# Editing a minibinder against a META domain-containing protein

The target, a META domain-containing protein from Actinomycetota: MTDDLQGSWTITELLPDRTHPQTAEITFDEGRLHFYAGCNRAMGSYTFDGATLVAGPVAMTLMYCPDMSAEEHLVRALAEPLDITIDDGSLTATGPAGGFTARRAPTPA

The starting minibinder, 86 residues long: KKKKRKKYKYTVAVIYRDKEEPDYDEEYIVVAAVNSKKDLKRAIKVFKKLKKGEISKRELAKELSPNPNIVVARGKDPKYYGELLN

A model of the two together, with the target as the first chain:
Amino acid sequence: MTDDLQGSWTITELLPDRTHPQTAEITFDEGRLHFYAGCNRAMGSYTFDGATLVAGPVAMTLMYCPDMSAEEHLVRALAEPLDITIDDGSLTATGPAGGFTARRAPTPA
Amino acid sequence: KKKKRKKYKYTVAVIYRDKEEPDYDEEYIVVAAVNSKKDLKRAIKVFKKLKKGEISKRELAKELSPNPNIVVARGKDPKYYGELLN
Repeated sequence: MTDDLQGSWTITELLPDRTHPQTAEITFDEGRLHFYAGCNRAMGSYTFDGATLVAGPVAMTLMYCPDMSAEEHLVRALAEPLDITIDDGSLTATGPAGGFTARRAPTPA
Repeated sequence: KKKKRKKYKYTVAVIYRDKEEPDYDEEYIVVAAVNSKKDLKRAIKVFKKLKKGEISKRELAKELSPNPNIVVARGKDPKYYGELLN
């Protein structure tokens, strides 16, 4: 089944605070997600029913960086169910532990 | 998609319960991949502190920084950490 969530996304805002991460991306690929927000790479499973995303536990590299707030936010947000709305290449994820907005990313050459 | 050649001579792993995570029954695995016995001994020492609860995983990361070849995974599914250790 074609999955509107499938593919790569550049994260534009962290919700609800509307902070703009310098570098944040998340990719969904047939039940597996991976993300990078400037320091560590993360990978985990997910299910998506067309409205609600539920992520499994996330594996991460364990580097230390001076600013790790964006990746910590994404870990917290993904630990709770996220309501997903996708409209014309724009994604909004909202949940009880926070969320994010994103724009569909082009596939790298 | 393509398989990269192995870059590391040694790996060390520890399974622990993470006190900083809310009420999870699942164990975590921390894996370090290194190329020297000196780095291996250092990783083992710090991993033992983590297992004993003497440091957090963030403190472990700081103590072993800037080593990008360390992965933590929740649960018992090793396939995810293998993909991250490239």

All structures and binding effects described here were computed, not measured.

The site centred on target residues Pro57 to Tyr64, a largely hydrophobic stretch of strand and loop. The binder's third strand ran alongside it, with backbone hydrogen bonds from Ile70 to target Leu62 and from Val72 to target Met60. Binder helix 2 covered target Leu62 and Tyr64 and formed a salt bridge to Glu72, while helix 3 lay across target Arg32, Arg41, Met43 and Gly44. Each design below was made from the best one so far, the incumbent, and compared with it.

## E20D/E21D/D23N/Y80G

E20D/E21D/D23N/Y80G rendered the binder less potent in predicted binding, and no reliable pose emerged. The three loop positions had made no steady target contact, whereas Tyr80 in helix 3 had rested against target Arg32, Met43 and Gly44. Glycine removes that ring and tends to destabilize helices, making Y80G the likeliest culprit, though it was not tested alone.

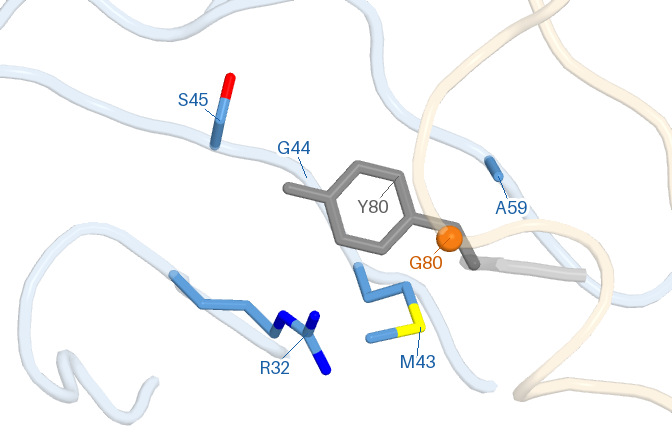
Y80G beside target Arg32, Met43 and Gly44, with the old side chain gray, the new one orange and target residues blue. The close-ups each come from a single predicted structure, whose polar contacts are dashed; the text counts only contacts that most of the models share.

## K62V/P68Y/I70W/R74M

According to the prediction, the K62V/P68Y/I70W/R74M variant bound worse than the incumbent. Binder Lys62, Pro68, Ile70 and Arg74 had touched target Tyr64, Met63, Leu62 and Pro57, respectively. The new aromatics may have crowded the strand pairing, but the variant's placement was too uncertain to tell.

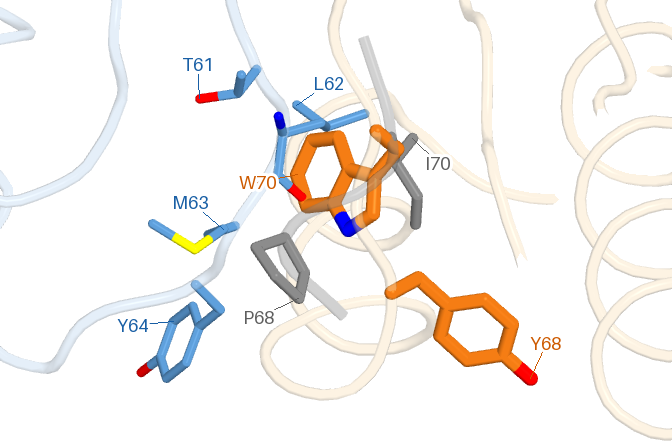
I70W and P68Y, laid onto the earlier design's pose, near target Leu62, Met63 and Tyr64.

## E26D/L60F

In the E26D/L60F variant, predicted recognition of the target was poorer. Binder Glu26 had sat in a loop without steady target contact, and Leu60 in helix 2 had only grazed target Leu62. Those contacts did not explain the loss, and there was no dependable new pose to inspect.

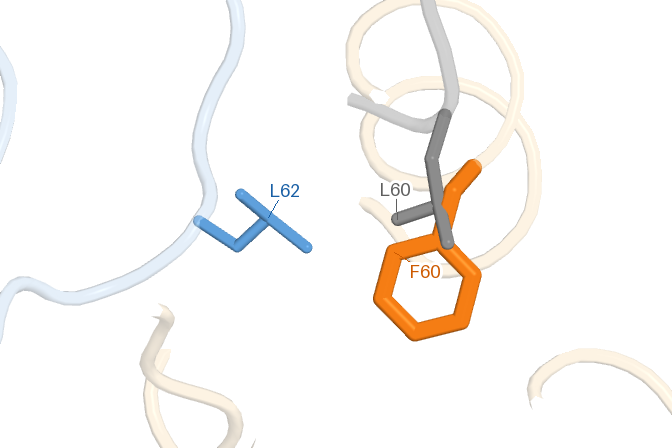
L60F next to target Leu62.

## Y16F

Y16F made the binder far more potent in predicted binding, and this design became the incumbent. Position 16, in the binder's first strand, had no steady target contact with either side chain. Elsewhere, binder Ser65 gained a hydrogen bond to the backbone of target Tyr64 and binder Val72 settled against target Leu62, while binder Arg58 left Tyr64. The effect was presumably indirect: removing the hydroxyl may have let the binder's own fold pack better.

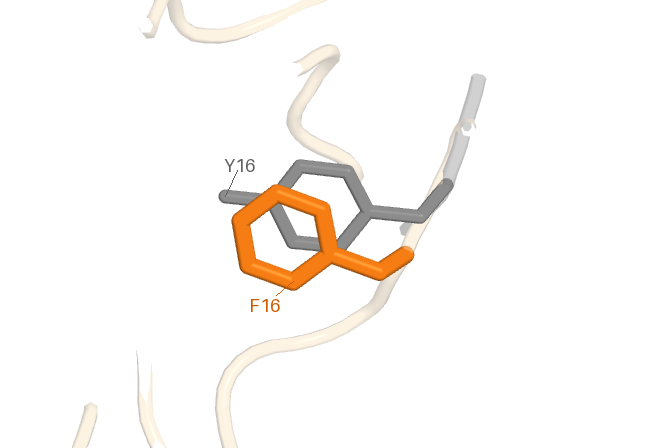
Y16F, with no target residue close enough to be drawn.

## Y81L

The Y81L variant was predicted to bind about as well as the incumbent and was not kept. Tyrosine and leucine at this helix 3 position both just brushed target Ala59. The pose shifted, giving binder Arg58 contacts with target Tyr64 and Met68, and binder Ala61 contact with target Met63. Losses, including the backbone hydrogen bond from binder Ile70 to target Leu62, apparently offset these gains.

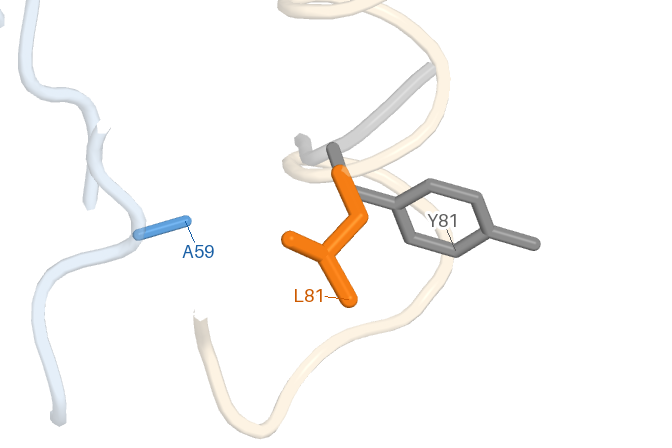
Y81L near target Ala59.

## A61M/L84F

With A61M/L84F, computed recognition of the target was far poorer. Binder Ala61 had fitted against target Leu62 and Tyr64. Binder Leu84 had nestled among target Arg41, Met43, Ala59 and Met60, its backbone hydrogen-bonded to Arg41. Both edits added bulk where the fit was probably already close, and no convincing complex resulted.

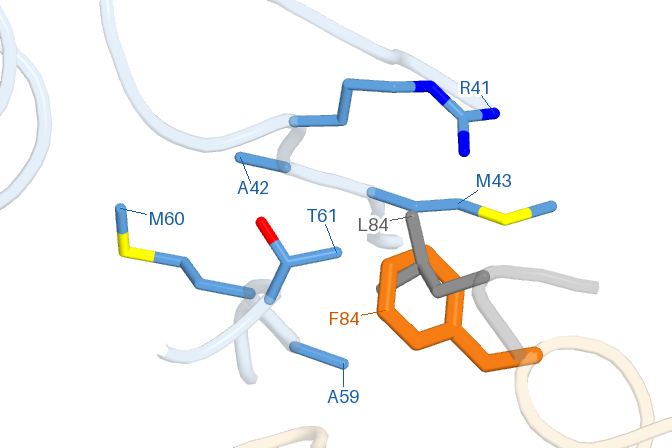
L84F among target Arg41, Met43, Ala59 and Met60.

## Y80Q

Y80Q left the binder far less potent in modelled binding, without a well-defined pose. The tyrosine had spread over target Arg32, Met43, Gly44 and Ser45. Glycine in a strand leaves a shallow surface suited to a flat ring, which a flexible, polar glutamine probably could not cover. This single edit also strengthened the suspicion about Y80G.

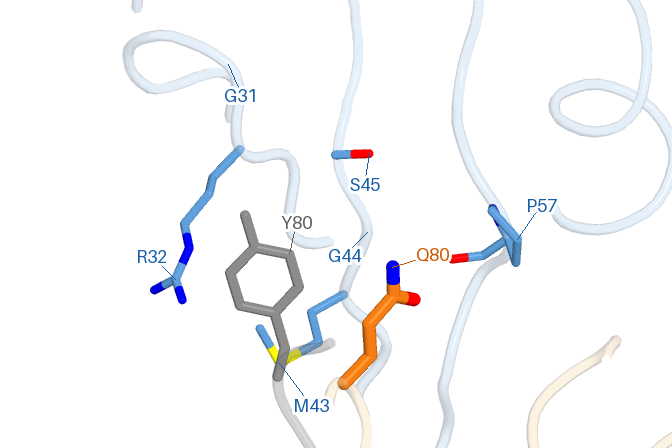
Y80Q facing target Arg32, Met43, Gly44 and Ser45.

## N69G

According to the prediction, the N69G variant bound far worse than the incumbent. Binder Asn69 had no steady target contact and the variant could not be placed reliably, so contacts offered no explanation. The asparagine may have shaped the loop leading into strand 3, which glycine would loosen.

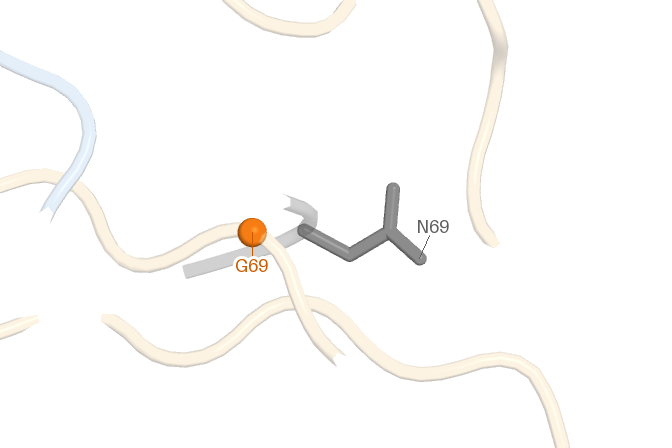
N69G, with no target residue near enough to be shown.

## I70M/V71A

In the I70M/V71A variant, predicted recognition was essentially intact, and the incumbent stayed. Binder Met70 preserved both the backbone hydrogen bond and the packing with target Leu62, but Ala71 hardly reached target Met60 and Thr61, which valine had contacted. Helix 3 traded partners: Tyr80 exchanged target Ser45 for Ala59, and Leu84 exchanged target Met43 for Thr61.

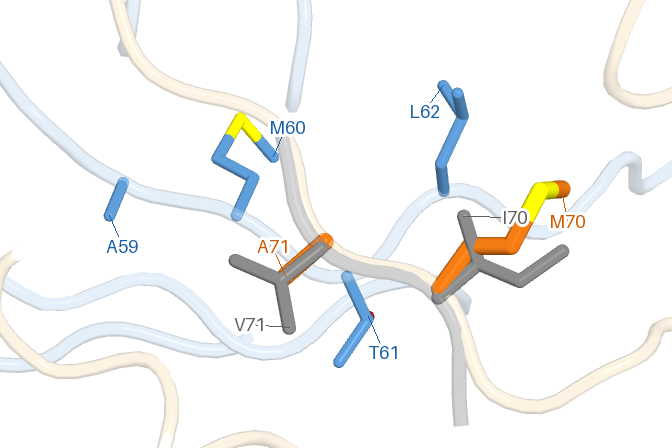
I70M and V71A alongside target Met60, Thr61 and Leu62.

## V30P/R58K

V30P/R58K sharply reduced the binder's predicted potency and left its placement unresolved. Val30 in strand 2 had only skimmed target Leu62, while Arg58 in helix 2 had formed the salt bridge to target Glu72. Lysine keeps the charge with less reach, whereas proline removes a backbone hydrogen-bond donor and distorts strands. Damage to the fold therefore seemed plausible, although the edits were not separated.

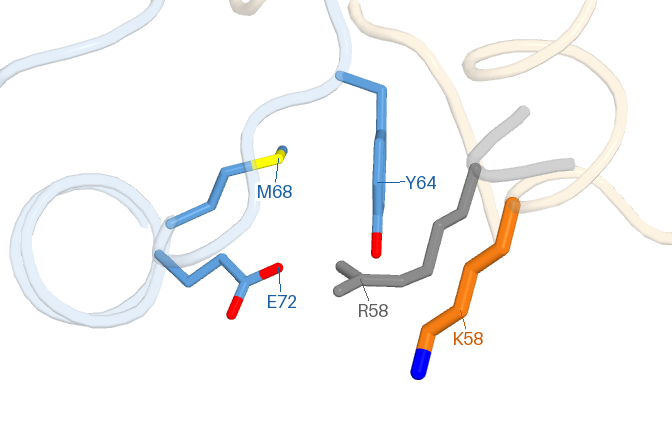
R58K, laid onto the earlier design's pose, with target Tyr64, Met68 and Glu72.

## K62A/N67D/V71P/A73K

The K62A/N67D/V71P/A73K variant was computed to bind far worse than the incumbent. Binder Lys62 had leaned on target Tyr64, Val71 on target Met60 and Thr61, and Ala73 on target Ala59; binder Asn67 was peripheral. No trustworthy pose remained, but a proline and a new charge within the pairing strand could each have disrupted it.

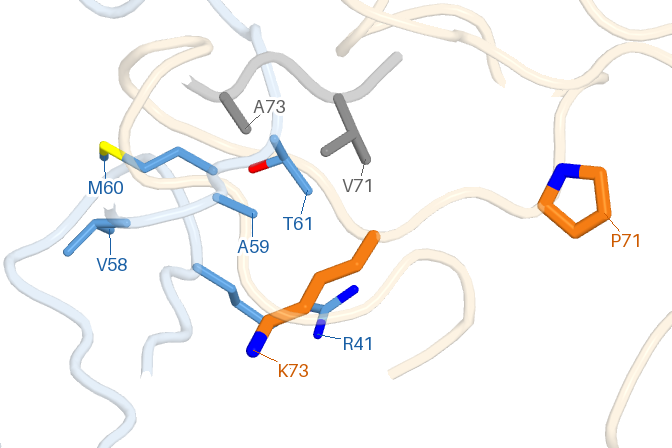
V71P and A73K, laid onto the earlier design's pose, opposite target Ala59, Met60 and Thr61.

## V71A

With V71A alone, predicted recognition was poorer. Alanine again made only glancing contact with target Met60 and Thr61. Binder Ser65 lost its hydrogen bond to target Tyr64 and binder Pro68 left target Met63, although binder Arg58 regained Tyr64. Valine's branched, strand-favoring side chain seemed useful here, which suggested that Met70 had compensated for its loss in I70M/V71A.

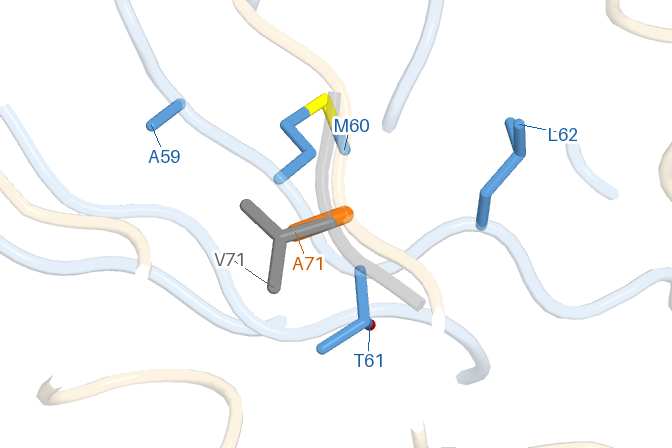
V71A beside target Met60, Thr61 and Leu62.

## A61I/N67Q/V71F/E83K

A61I/N67Q/V71F/E83K rendered the binder far less potent in the prediction, with no settled pose. Besides altering the peripheral Asn67, it enlarged Ala61 and Val71, both already against the target. It also replaced Glu83, the salt-bridge partner of target Arg32, with a positive charge. Crowding, repulsion or both could have been responsible.

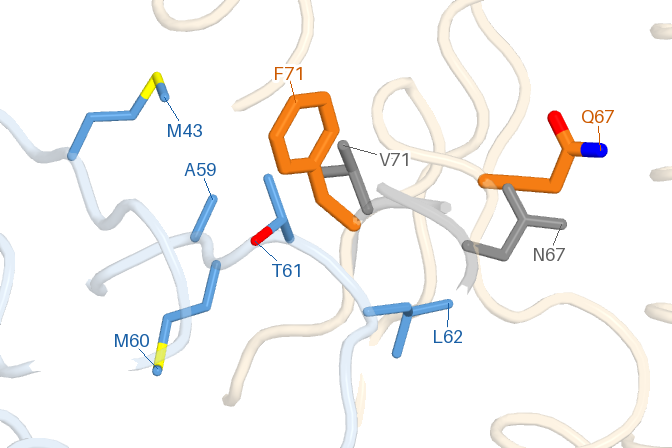
V71F and N67Q near target Met60, Thr61 and Leu62.

## E20D/E21D/R74Y/Y81L

According to the prediction, the E20D/E21D/R74Y/Y81L variant bound better, and it became the incumbent, retaining Y16F. Binder Arg74 had scarcely reached target Pro57 and Val58. Tyr74 instead lay against target Met60 and Leu62 and paired with the backbone of Met60. Binder Val72 took over the backbone bond to target Leu62 from Ile70, so the strand had slipped register by two residues. In helix 2, Lys57 gained contact with target Leu62, and Ala61 with target Met63.

Binder Asp20 and Asp21 made no steady target contact, and Leu81, neutral on its own, still only brushed target Ala59. An aromatic ring meeting hydrophobic side chains was an attractive explanation, but R74Y was never isolated.

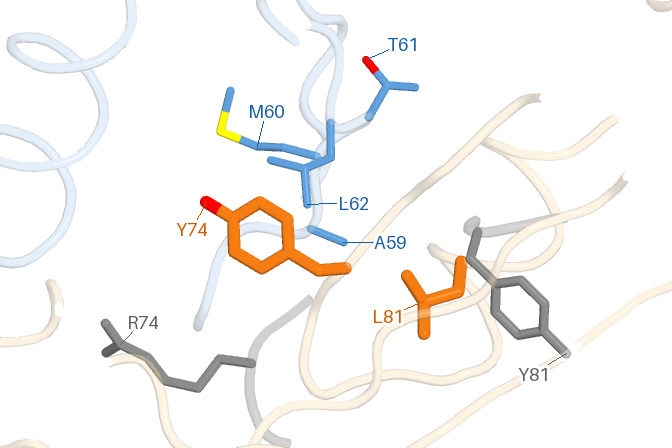
R74Y and Y81L, with the old binder laid onto the new pose, beside target Ala59, Met60 and Leu62.

## K76V/K79E

In the K76V/K79E variant, modelled recognition was poorer. Binder Val76 touched target Pro57, as lysine had. Glu79 in helix 3 turned a like-charge encounter with target Arg32 into a salt bridge, and binder Tyr80 gained a hydrogen bond to target Ser45. Binder Leu60 lost contact with target Leu62, but these mostly favorable-looking changes did not readily explain the decline.

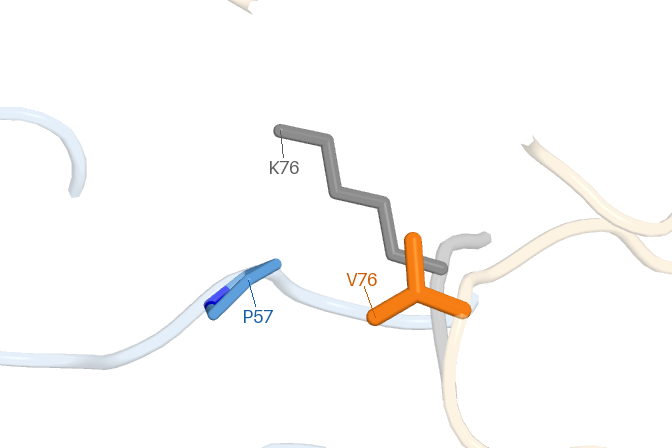
K76V next to target Pro57.

## Y74L/K79D/Y80K/E83M

Y74L/K79D/Y80K/E83M made the binder far less potent in computed binding. Leu74 kept the backbone bond to target Met60 and contact with Leu62, but no longer packed against Met60. In helix 3, Asp79 found no steady partner, Lys80 lost the tyrosine's contact with target Arg32, and Met83 touched that arginine without a salt bridge. Binder Lys57 and Leu60 also left target Leu62. Losing both rings and the charge pair probably added up.

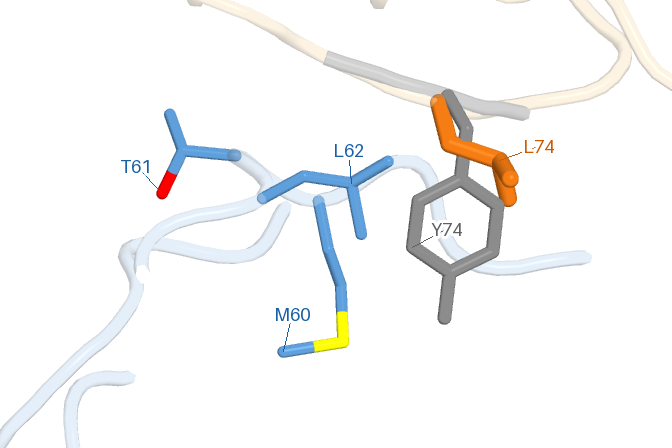
Y74L alongside target Met60, Thr61 and Leu62.

## K19I/K79E

The K19I/K79E variant was predicted to bind better than the incumbent and replaced it. Binder loop position 19 made no steady target contact before or after. Glu79 again bridged to target Arg32, and Tyr80 again hydrogen-bonded to target Ser45. Relieving charge repulsion plausibly helped, but K79E had also appeared in a losing design. K76V may have been costly there, or K19I may have helped indirectly here, or both.

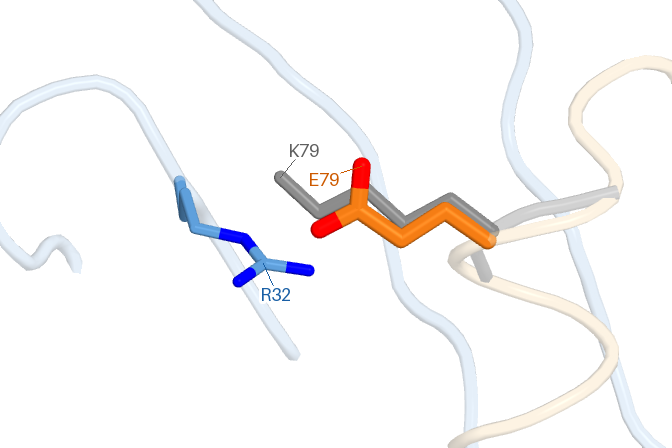
K79E facing target Arg32.

## The final design: Y16F/K19I/E20D/E21D/R74Y/K79E/Y81L

The best design overall had a confidently modelled interface and was predicted to bind far better than the start.

Its sequence: KKKKRKKYKYTVAVIFRDIDDPDYDEEYIVVAAVNSKKDLKRAIKVFKKLKKGEISKRELAKELSPNPNIVVAYGKDPEYLGELLN

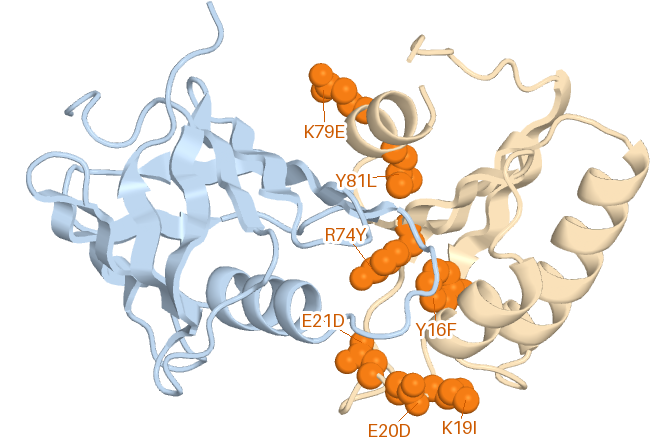
The whole final complex, with the target pale blue, the binder pale orange and side chains that differ from the start as orange spheres.

## What this target wants from a binder

The predictions favored a binder strand paired with the backbone of target Met60 and Leu62 and covering their side chains with hydrophobic groups, finally Val72 and Tyr74. Beside it, helix 2 used a small Ala61 and the aliphatic parts of Lys57, Leu60 and Lys62 to cover target Leu62 to Tyr64. Binder Arg58 paired with target Glu72, and binder Ser65 with the backbone of target Tyr64.

On helix 3, they favored an aromatic Tyr80 over target Met43 and Gly44, an aliphatic Leu84 nearby, and glutamates at 79 and 83 facing target Arg32. Of these, only Tyr80 was tested by a single edit. Away from the interface, binder Phe16 and Asn69 each mattered greatly to predicted binding.

The predictions disfavored losing the ring at binder position 80, glycine at 69 and, in the original strand register, alanine alone at 71. Combined edits gave more tentative warnings against strand prolines, extra bulk at 61 or 84, valine at 76 and positive charge facing target Arg32.